# Mutating a minibinder against a bacterial CSD domain-containing protein

The target is a bacterial CSD domain-containing protein.

Target sequence: MAEERILGVVKWFDNSKGFGFIQRPGEDDVFVHYRAIRGDGYRTLKDGQTVDFQIIEGPKGFSAEDVGVIDAPIAPPQLMEANYPN

Starting minibinder: GPERERIEAFLAFAREPLDFFKRNGAKGRTFPVDGDTEVSAGAIIQAMIFTLKDIRENEPDYRDSPEVAELLAEFEAL

This is the structural model for those sequences.
């Protein structure tokens, strides 16, 4: 089966501890470690970010792998400036 | 360095849910990770196990840490 990508929203992420959790509607929370975040040196997440990821079921709960922040408009599309890099 | 500070913060944090779940049981419970943010016991325990293994595997100063080994064994037993 091809790799499955799951959508979720960052529930909480703490840079000082290096981990956080991704919420999914109606599903258990998913753990994310900073090493699993895809990136070029900005291996952090912020509460409320939309992400996609592969999900791995462990013996006690779920982990996220290959976590990517989904590019989303800073505000509702077409009503504000276009997406620009930070 | 920043990596050691982050690891020490994690190790200090991990003791709180560990003690809570040992005293009260983990099944069906949540634990607050920040004020109003409740996370299921399973997710927290998985987070602790994964992170402890990652530290042991990838951080030379912690590869033989008795504290990391003890915490890992304790979380795995929950």
């Amino acid at each position: 089966m091809a790799e499955e990508r799951i959508l979720g929203v960052v529930k909480w992420f703490d840079n000082s501890k290096g981990f956080g959790f991704i919420q999914r509607p109606g599903e258990d929370d998913v753990f994310v470690h900073y090493r699993a975040i895809r990136g070029d040196g900005y291996r952090t997440l912020k509460d409320g970010q939309t992400v996609d990821f592969q999900i791995i079921e462990g013996p006690k709960g779920f982990s996220a792998e290959d976590v990517g922040v989904i590019d989303a408009p800073i505000a509702p599309p077409q009503l504000m400036e276009a997406n620009y890099p930070n | 360095g920043p990596e050691r500070e982050r690891i020490e913060a994690f190790l200090a944090f991990a003791r709180e849910p560990l003690d809570f779940f040992k005293r009260n049981g983990a099944k069906g419970r949540t634990f607050p990770v920040d004020g109003d943010t409740e996370v299921s016991a399973g997710a927290i325990i998985q987070a602790m196990i994964f992170t402890l293994k990652d530290i042991r595997e990838n951080e030379p100063d912690y590869r033989d840490s008795p504290e990391v080994a003890e915490l890992l064994a304790e979380f795995e037993a929950l």

Every effect below comes from comparing computed models of the complex, so neither the structures nor the outcomes are measurements.

1. The first mutant combines E3S and T37Q. Binder Glu3 has no steady contact with the target, while Thr37, on the second strand, rests against target Lys11. The calculation strongly disfavors the pair, and the starting sequence remains the working design. No reliable binding pose emerges, so there are no new contacts to explain the loss.

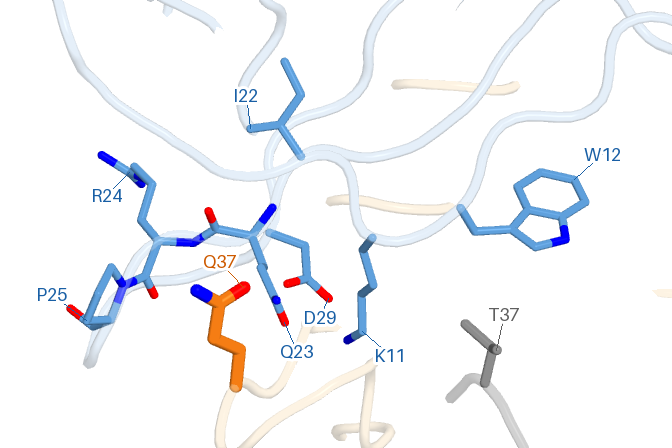
T37Q overlaid on the earlier pose near target Lys11 and Trp12, with the old side chain gray, the new one orange and target residues blue. In every panel, a dashed line is a polar contact in that particular model; the description keeps to bonds found in a majority of the models.

2. F10I and A47S change two binder residues that meet the target's aromatic rings: Phe10 touches Phe19, and Ala47 lies against Phe21 and Phe31. The mutant is predicted to destabilize the complex severely and is dropped. Its placement is uncertain. A serine hydroxyl may be a poor match for two phenyl rings, though the mutations cannot be judged separately.

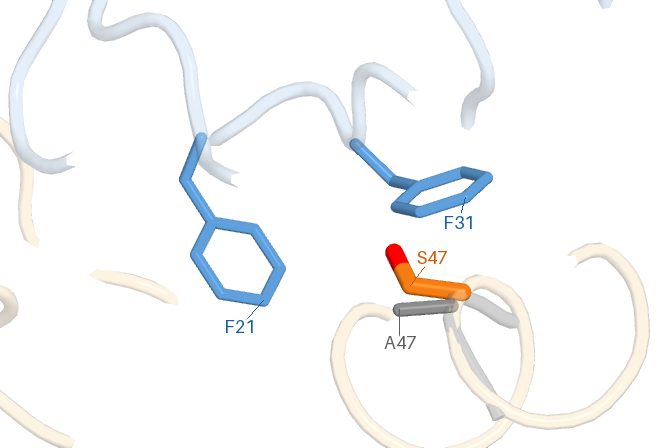
A47S overlaid on the earlier pose beside target Phe21 and Phe31.

3. Next come I45D and M48W, on the binder's second helix, where Ile45 leans on target Lys60 and Met48 on target Phe19. This mutant is disfavored. Asp45 forms a salt bridge with Lys60, and Trp48 still reaches Phe19. An exposed charge pair may be worth less than the nonpolar contact it replaces, or tryptophan may be too bulky.

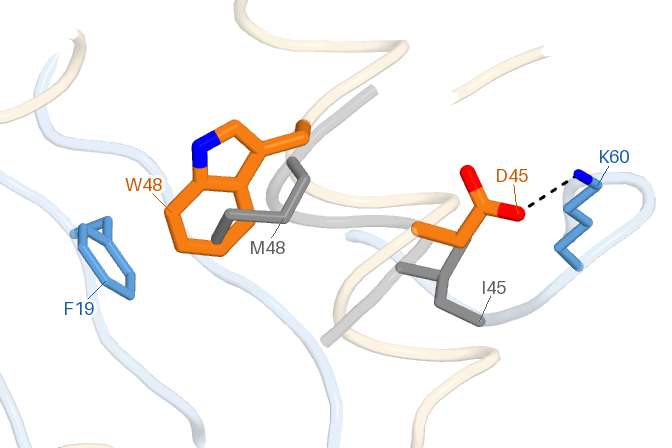
I45D and M48W with target Lys60 and Phe19.

4. F10V and Q46N both shorten a binder side chain. Phe10 contacts target Phe19, while Gln46 lies along target Lys60 and Gly61 and hydrogen bonds to Ser63. The pair is predicted to stabilize the complex and becomes the working design. Val10 now touches Lys17 instead. Asn46 keeps the glutamine's contacts and adds a hydrogen bond to the backbone of target Phe62, suggesting that the shorter amide fits this stretch better.

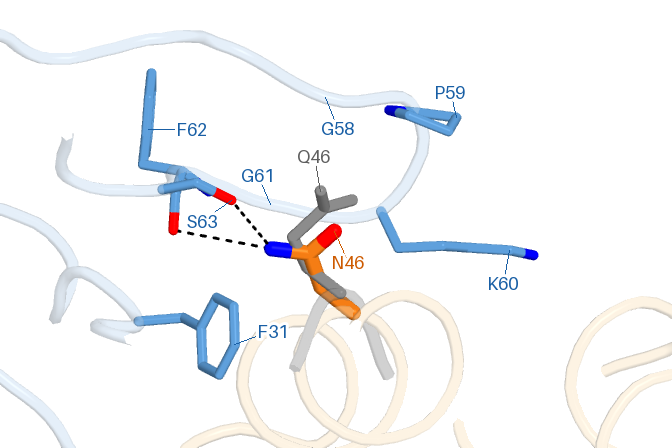
Q46N beside target Lys60, Gly61, Phe62 and Ser63.

5. T37I and T51V replace two binder threonines. In the working design, Thr37 touches target Lys11 and Trp12, and Thr51 only grazes target Phe19, Phe31 and His33. The calculation favors this mutant, and both mutations carry forward. Ile37 keeps the same partners, while Val51 settles against Phe19 and Phe31. Valine is roughly threonine's shape with a methyl in place of the hydroxyl, which probably suits the aromatic surface.

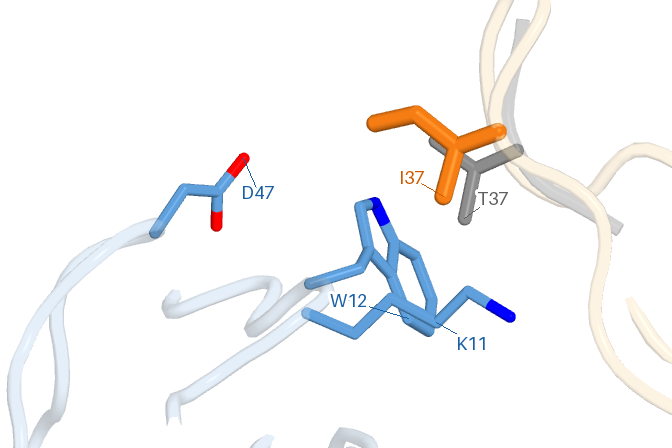
T37I next to target Lys11 and Trp12.

6. I7A and P32I alter binder residues in the first helix and first strand, neither in steady contact with the target. The result is disfavored. The new residues make no lasting contact either, but the salt bridge from binder Glu59 to target Arg35 disappears. Any effect is presumably indirect, perhaps through the binder's own packing.

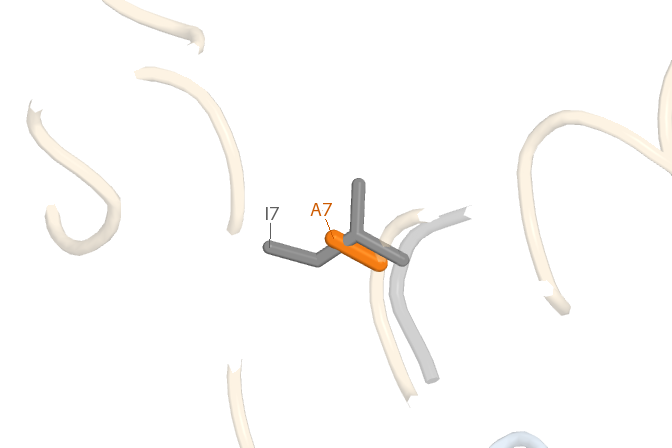
I7A, with no target residue near enough to draw.

7. This mutant carries R6Y, A9G, D34F and E59K. Binder Arg6 touches target Lys17 and Tyr34 and sits near the like-charged Arg35. Ala9 brushes target Ser16 and Lys17, Asp34 meets target Trp12, and Glu59 pairs with Arg35. A large destabilization is predicted. Tyr6 keeps only Lys17, Phe34 stays on Trp12, and Lys59 loses the salt bridge. Reversing that charge and putting flexible glycine in a helix are both plausible costs.

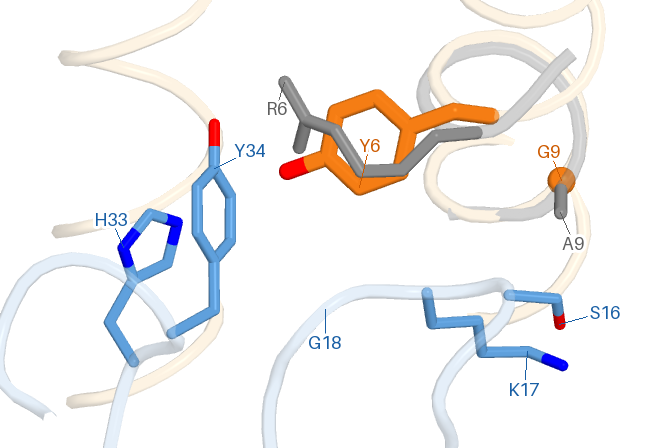
R6Y and A9G near target Ser16, Lys17 and Tyr34.

8. V33Y, I45Q, A47M and D54Y arrive together. Binder Val33 contacts target Trp12, Ile45 contacts Lys60, and Ala47 faces Phe21 and Phe31. Asp54 lies against target His33 and forms a salt bridge with Arg35. The calculation heavily disfavors the combination. Tyr33 and Met47 reach more target residues, including Phe19, but the pose shifts and Tyr54 cannot keep the salt bridge. The added bulk may push the binder out of position.

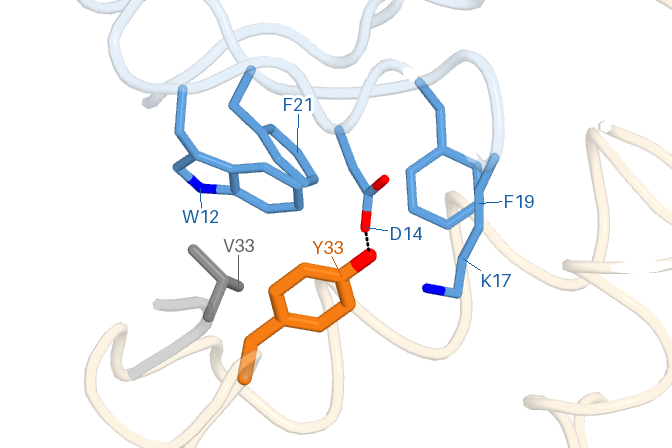
V33Y among target Trp12, Asp14 and Phe19.

9. With I44M and I45Q, neighboring binder isoleucines change: Ile44 barely reaches target Phe21, and Ile45 rests on target Lys60. The mutant is predicted to destabilize the complex. Met44 makes fuller contact with Phe21 and Gln45 stays on Lys60, but binder Asp34 and Val39 lose touch with target Trp12 and Lys11. As with aspartate, a polar residue at 45 may be a poorer partner for the lysine's hydrocarbon stem.

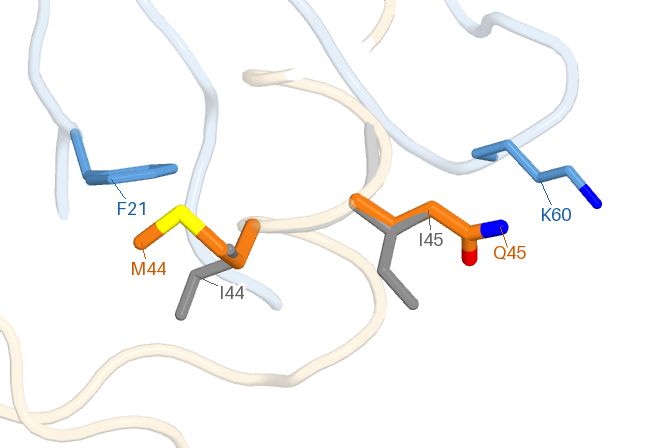
I44M and I45Q with target Phe21 and Lys60.

10. F13H and E38P involve binder Phe13, which lies against target Lys17 and Phe19, and Glu38, whose backbone hydrogen bonds to target Lys11. The pair is strongly disfavored. Pro38 retains the bond, but His13 contacts only Lys17, and binder Met48 also loses Phe19. Weaker coverage of that ring is a likely cause, although proline could also strain the strand.

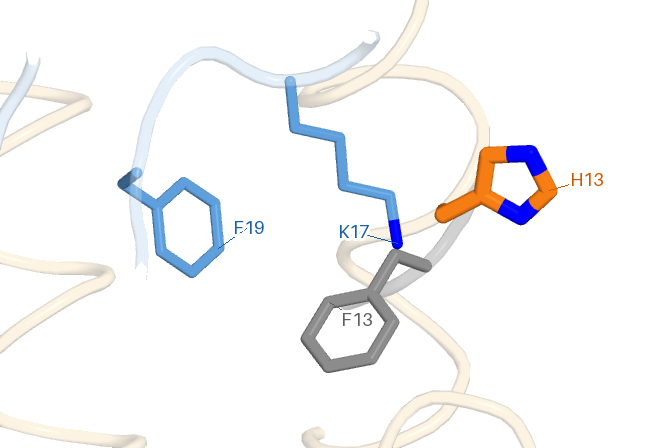
F13H beside target Lys17 and Phe19.

11. The next mutant has K22L, D34G, F50Y and L71R. Binder Lys22 and Leu71 make no steady target contact, Asp34 touches target Trp12, and Phe50 lies on target Phe31 and His33. Predicted stability is essentially unchanged, so the working design stays. Gly34 only skims Trp12, while Tyr50 keeps both partners. Position 50 seems to have room for a hydroxyl.

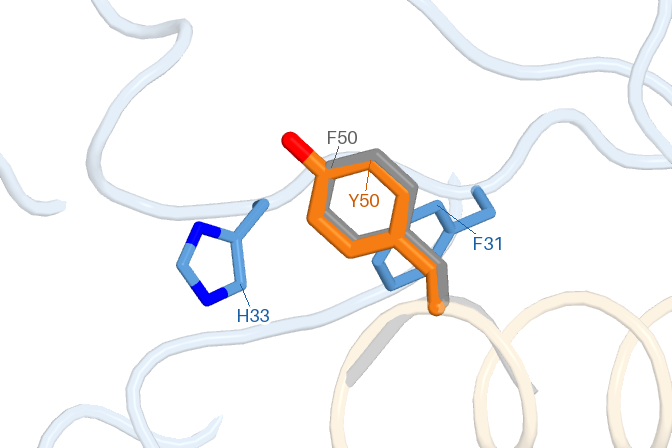
F50Y against target Phe31 and His33.

12. V51A and D54Q sit a helical turn apart. Binder Val51 contacts target Phe19 and Phe31, and Asp54 meets target His33 and pairs with Arg35. The calculation disfavors them by a wide margin. No dependable pose is found, but trimming a hydrophobic contact while removing a complementary charge could well undermine this end of the helix.

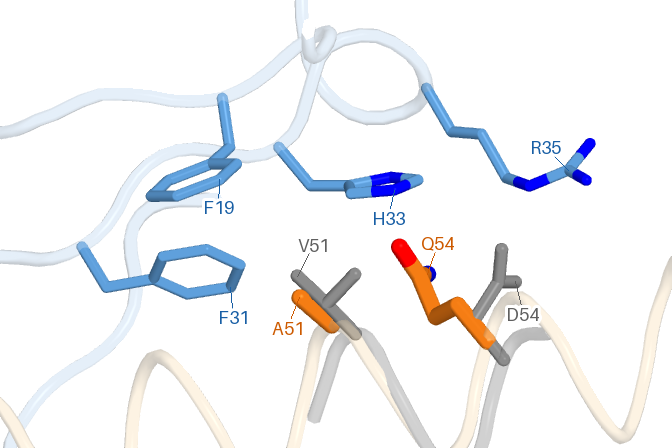
V51A and D54Q overlaid on the earlier pose near target Phe19, Phe31, His33 and Arg35.

13. D34P and V39Q change binder Asp34, which touches target Trp12, and Val39, which touches target Lys11 and Phe21. Destabilization is predicted. Gln39 stays on Phe21 and hydrogen bonds to target Lys11, Trp12 and Asp29, while Pro34 leaves Trp12 and binder Phe13 loses target Phe19. The new hydrogen bonds apparently fail to repay the lost packing.

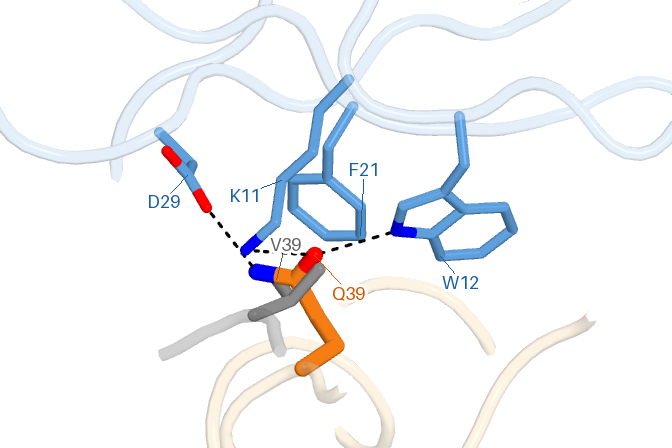
V39Q with target Lys11, Trp12, Phe21 and Asp29.

14. A43Q and N46Y enlarge two binder residues. Ala43 faces target Phe21, and Asn46 lies along target Lys60 and Gly61, hydrogen bonding to Ser63 and the Phe62 backbone. This mutant is disfavored. Gln43 bonds to the backbone of target Asp29 and Phe62, and Tyr46 spreads over more surface, but both asparagine hydrogen bonds vanish. A compact polar fit at 46 may matter more than contact area.

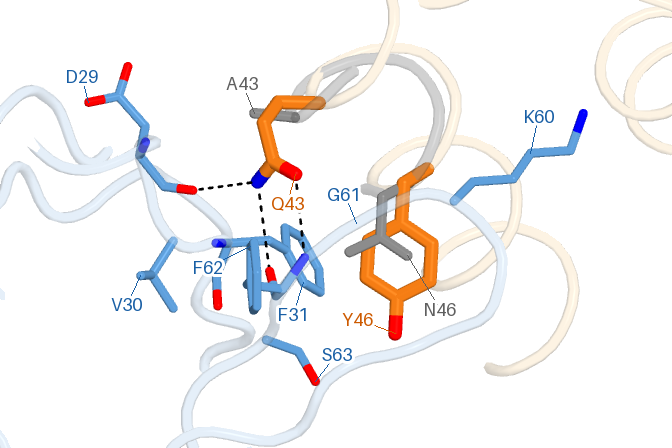
N46Y and A43Q near target Asp29, Phe31, Lys60, Phe62 and Ser63.

15. R6Q, F13V, I45V and E76L are tried as a set. Binder Arg6 touches target Lys17 and Tyr34, Phe13 covers Lys17 and Phe19, Ile45 rests on Lys60, and Glu76 grazes that same lysine. The complex is predicted to be much less stable. Gln6 trades its contacts for a hydrogen bond to the target Ser16 backbone, Val45 stays on Lys60, and Leu76 remains marginal. Val13 no longer reaches Phe19, a possible cost shared with histidine.

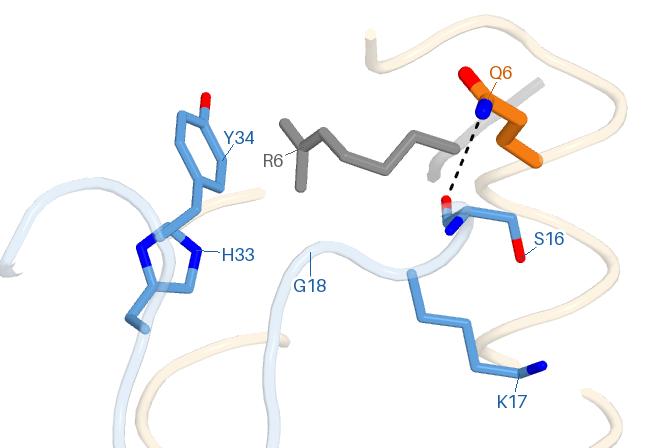
R6Q near target Ser16, Lys17 and Tyr34.

16. This mutant combines R6Y, A9W, D54E and E76R. Binder Arg6 contacts target Lys17 and Tyr34, Ala9 brushes Ser16 and Lys17, Asp54 meets His33 and Arg35, and Glu76 skims Lys60. The calculation disfavors it. Arg76 gains a backbone hydrogen bond with Lys60, and Trp9 reaches Lys17 and Phe19, seemingly displacing binder Phe13 from both. Glu54 has no steady contact despite keeping the charge, so length may matter there too.

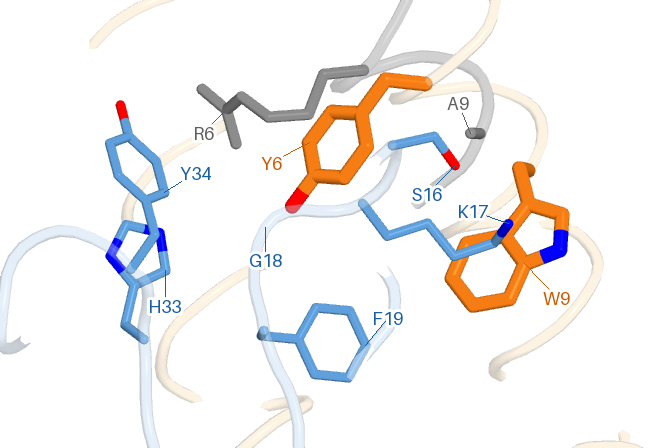
R6Y and A9W beside target Lys17, Phe19 and Tyr34.

17. P32I, D36K, E38R and F50Y come next. Binder Pro32 and Asp36 have no steady target contact, Glu38 bonds through its backbone to target Lys11, and Phe50 lies on target Phe31 and His33. The set is predicted to stabilize the complex and becomes the working design. Arg38 and Tyr50 keep the old contacts, Ile32 makes none, Lys36 brushes target Trp12, and binder Ile44 gains target Phe21. These modest changes do not clearly explain the improvement, though added positive charge might complement target Asp14 and Asp29.

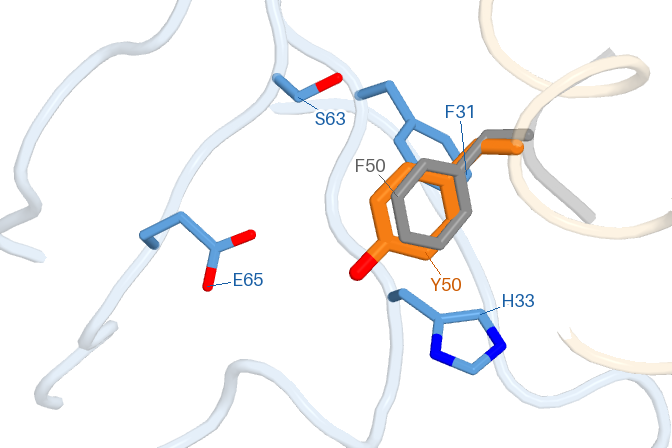
F50Y with target Phe31, His33, Ser63 and Glu65.

18. K36R and I37Q alter binder Lys36, which skims target Trp12, and Ile37, which contacts target Lys11 and Trp12. The calculation shows no clear preference, and the working design is kept. Arg36 lies on Trp12 and forms a salt bridge with target Asp14, while Gln37 makes a backbone hydrogen bond with Trp12. Losses elsewhere, including binder Phe13's contact with target Phe19, may cancel these gains. Glutamine at 37 is thus tolerated in this setting.

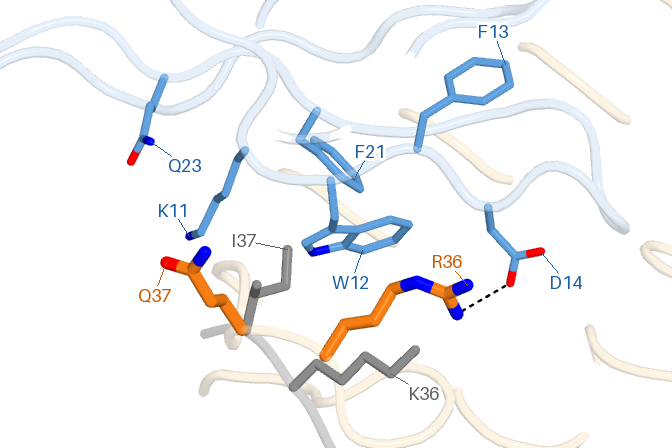
I37Q and K36R near target Lys11, Trp12 and Asp14.

19. F13A and D34Y change binder Phe13, on target Lys17 and Phe19, and Asp34, on target Trp12 near the like-charged Asp14. The pair is sharply disfavored. Tyr34 removes the repulsion and touches Trp12 and Lys17, but Ala13 falls short of Phe19, and binder Asn46 loses its bond to the target Phe62 backbone. Losing the phenyl ring at 13 is again a plausible cause.

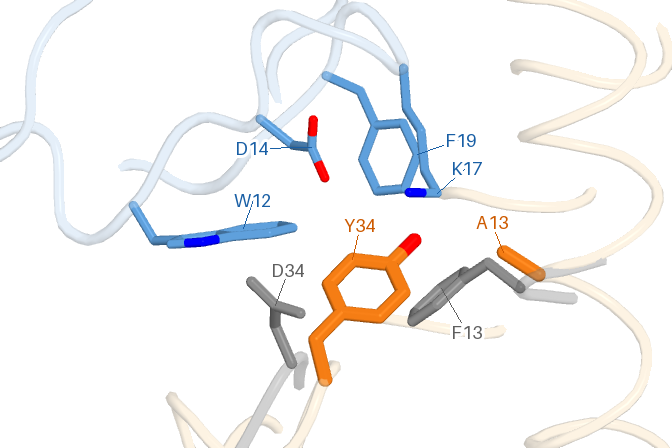
D34Y and F13A with target Trp12, Asp14, Lys17 and Phe19.

The best design overall is mutant 17, which the calculation strongly favors over the start and models with a confident interface. It carries F10V, P32I, D36K, T37I, E38R, Q46N, F50Y and T51V.

Final sequence: GPERERIEAVLAFAREPLDFFKRNGAKGRTFIVDGKIRVSAGAIINAMIYVLKDIRENEPDYRDSPEVAELLAEFEAL

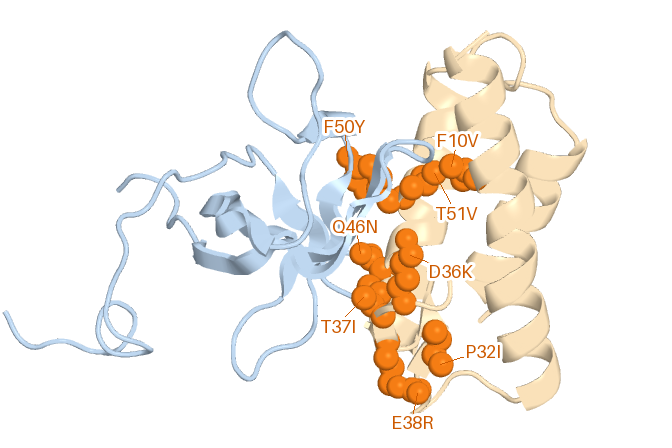
The final complex, with the target pale blue, the binder pale orange and side chains that differ from the start as orange spheres.

What does this target want? Every mutant changes several residues, so preferences at single positions are inferences. The predictions favor a closely fitting nonpolar surface over target Phe19, Phe21 and Phe31: small Ala43 and Ala47, aliphatic Val39, Ile44, Met48 and Val51, and phenylalanine or tyrosine at 50. Binder Phe13 covers target Lys17 and Phe19, and every mutant replacing it is strongly disfavored. Val33 and Ile37 cover target Trp12, and Ile45 supports target Lys60.

Around that core, the predictions favor a short amide at binder position 46 for target Phe62 and Ser63, a backbone hydrogen bond from 38 to target Lys11, and Asp54 and Glu59 facing target Arg35. They argue against crowding the central helix, making its nonpolar contacts polar, or giving up the acids near Arg35. Extra contacts often fail to improve predicted stability when established ones are lost.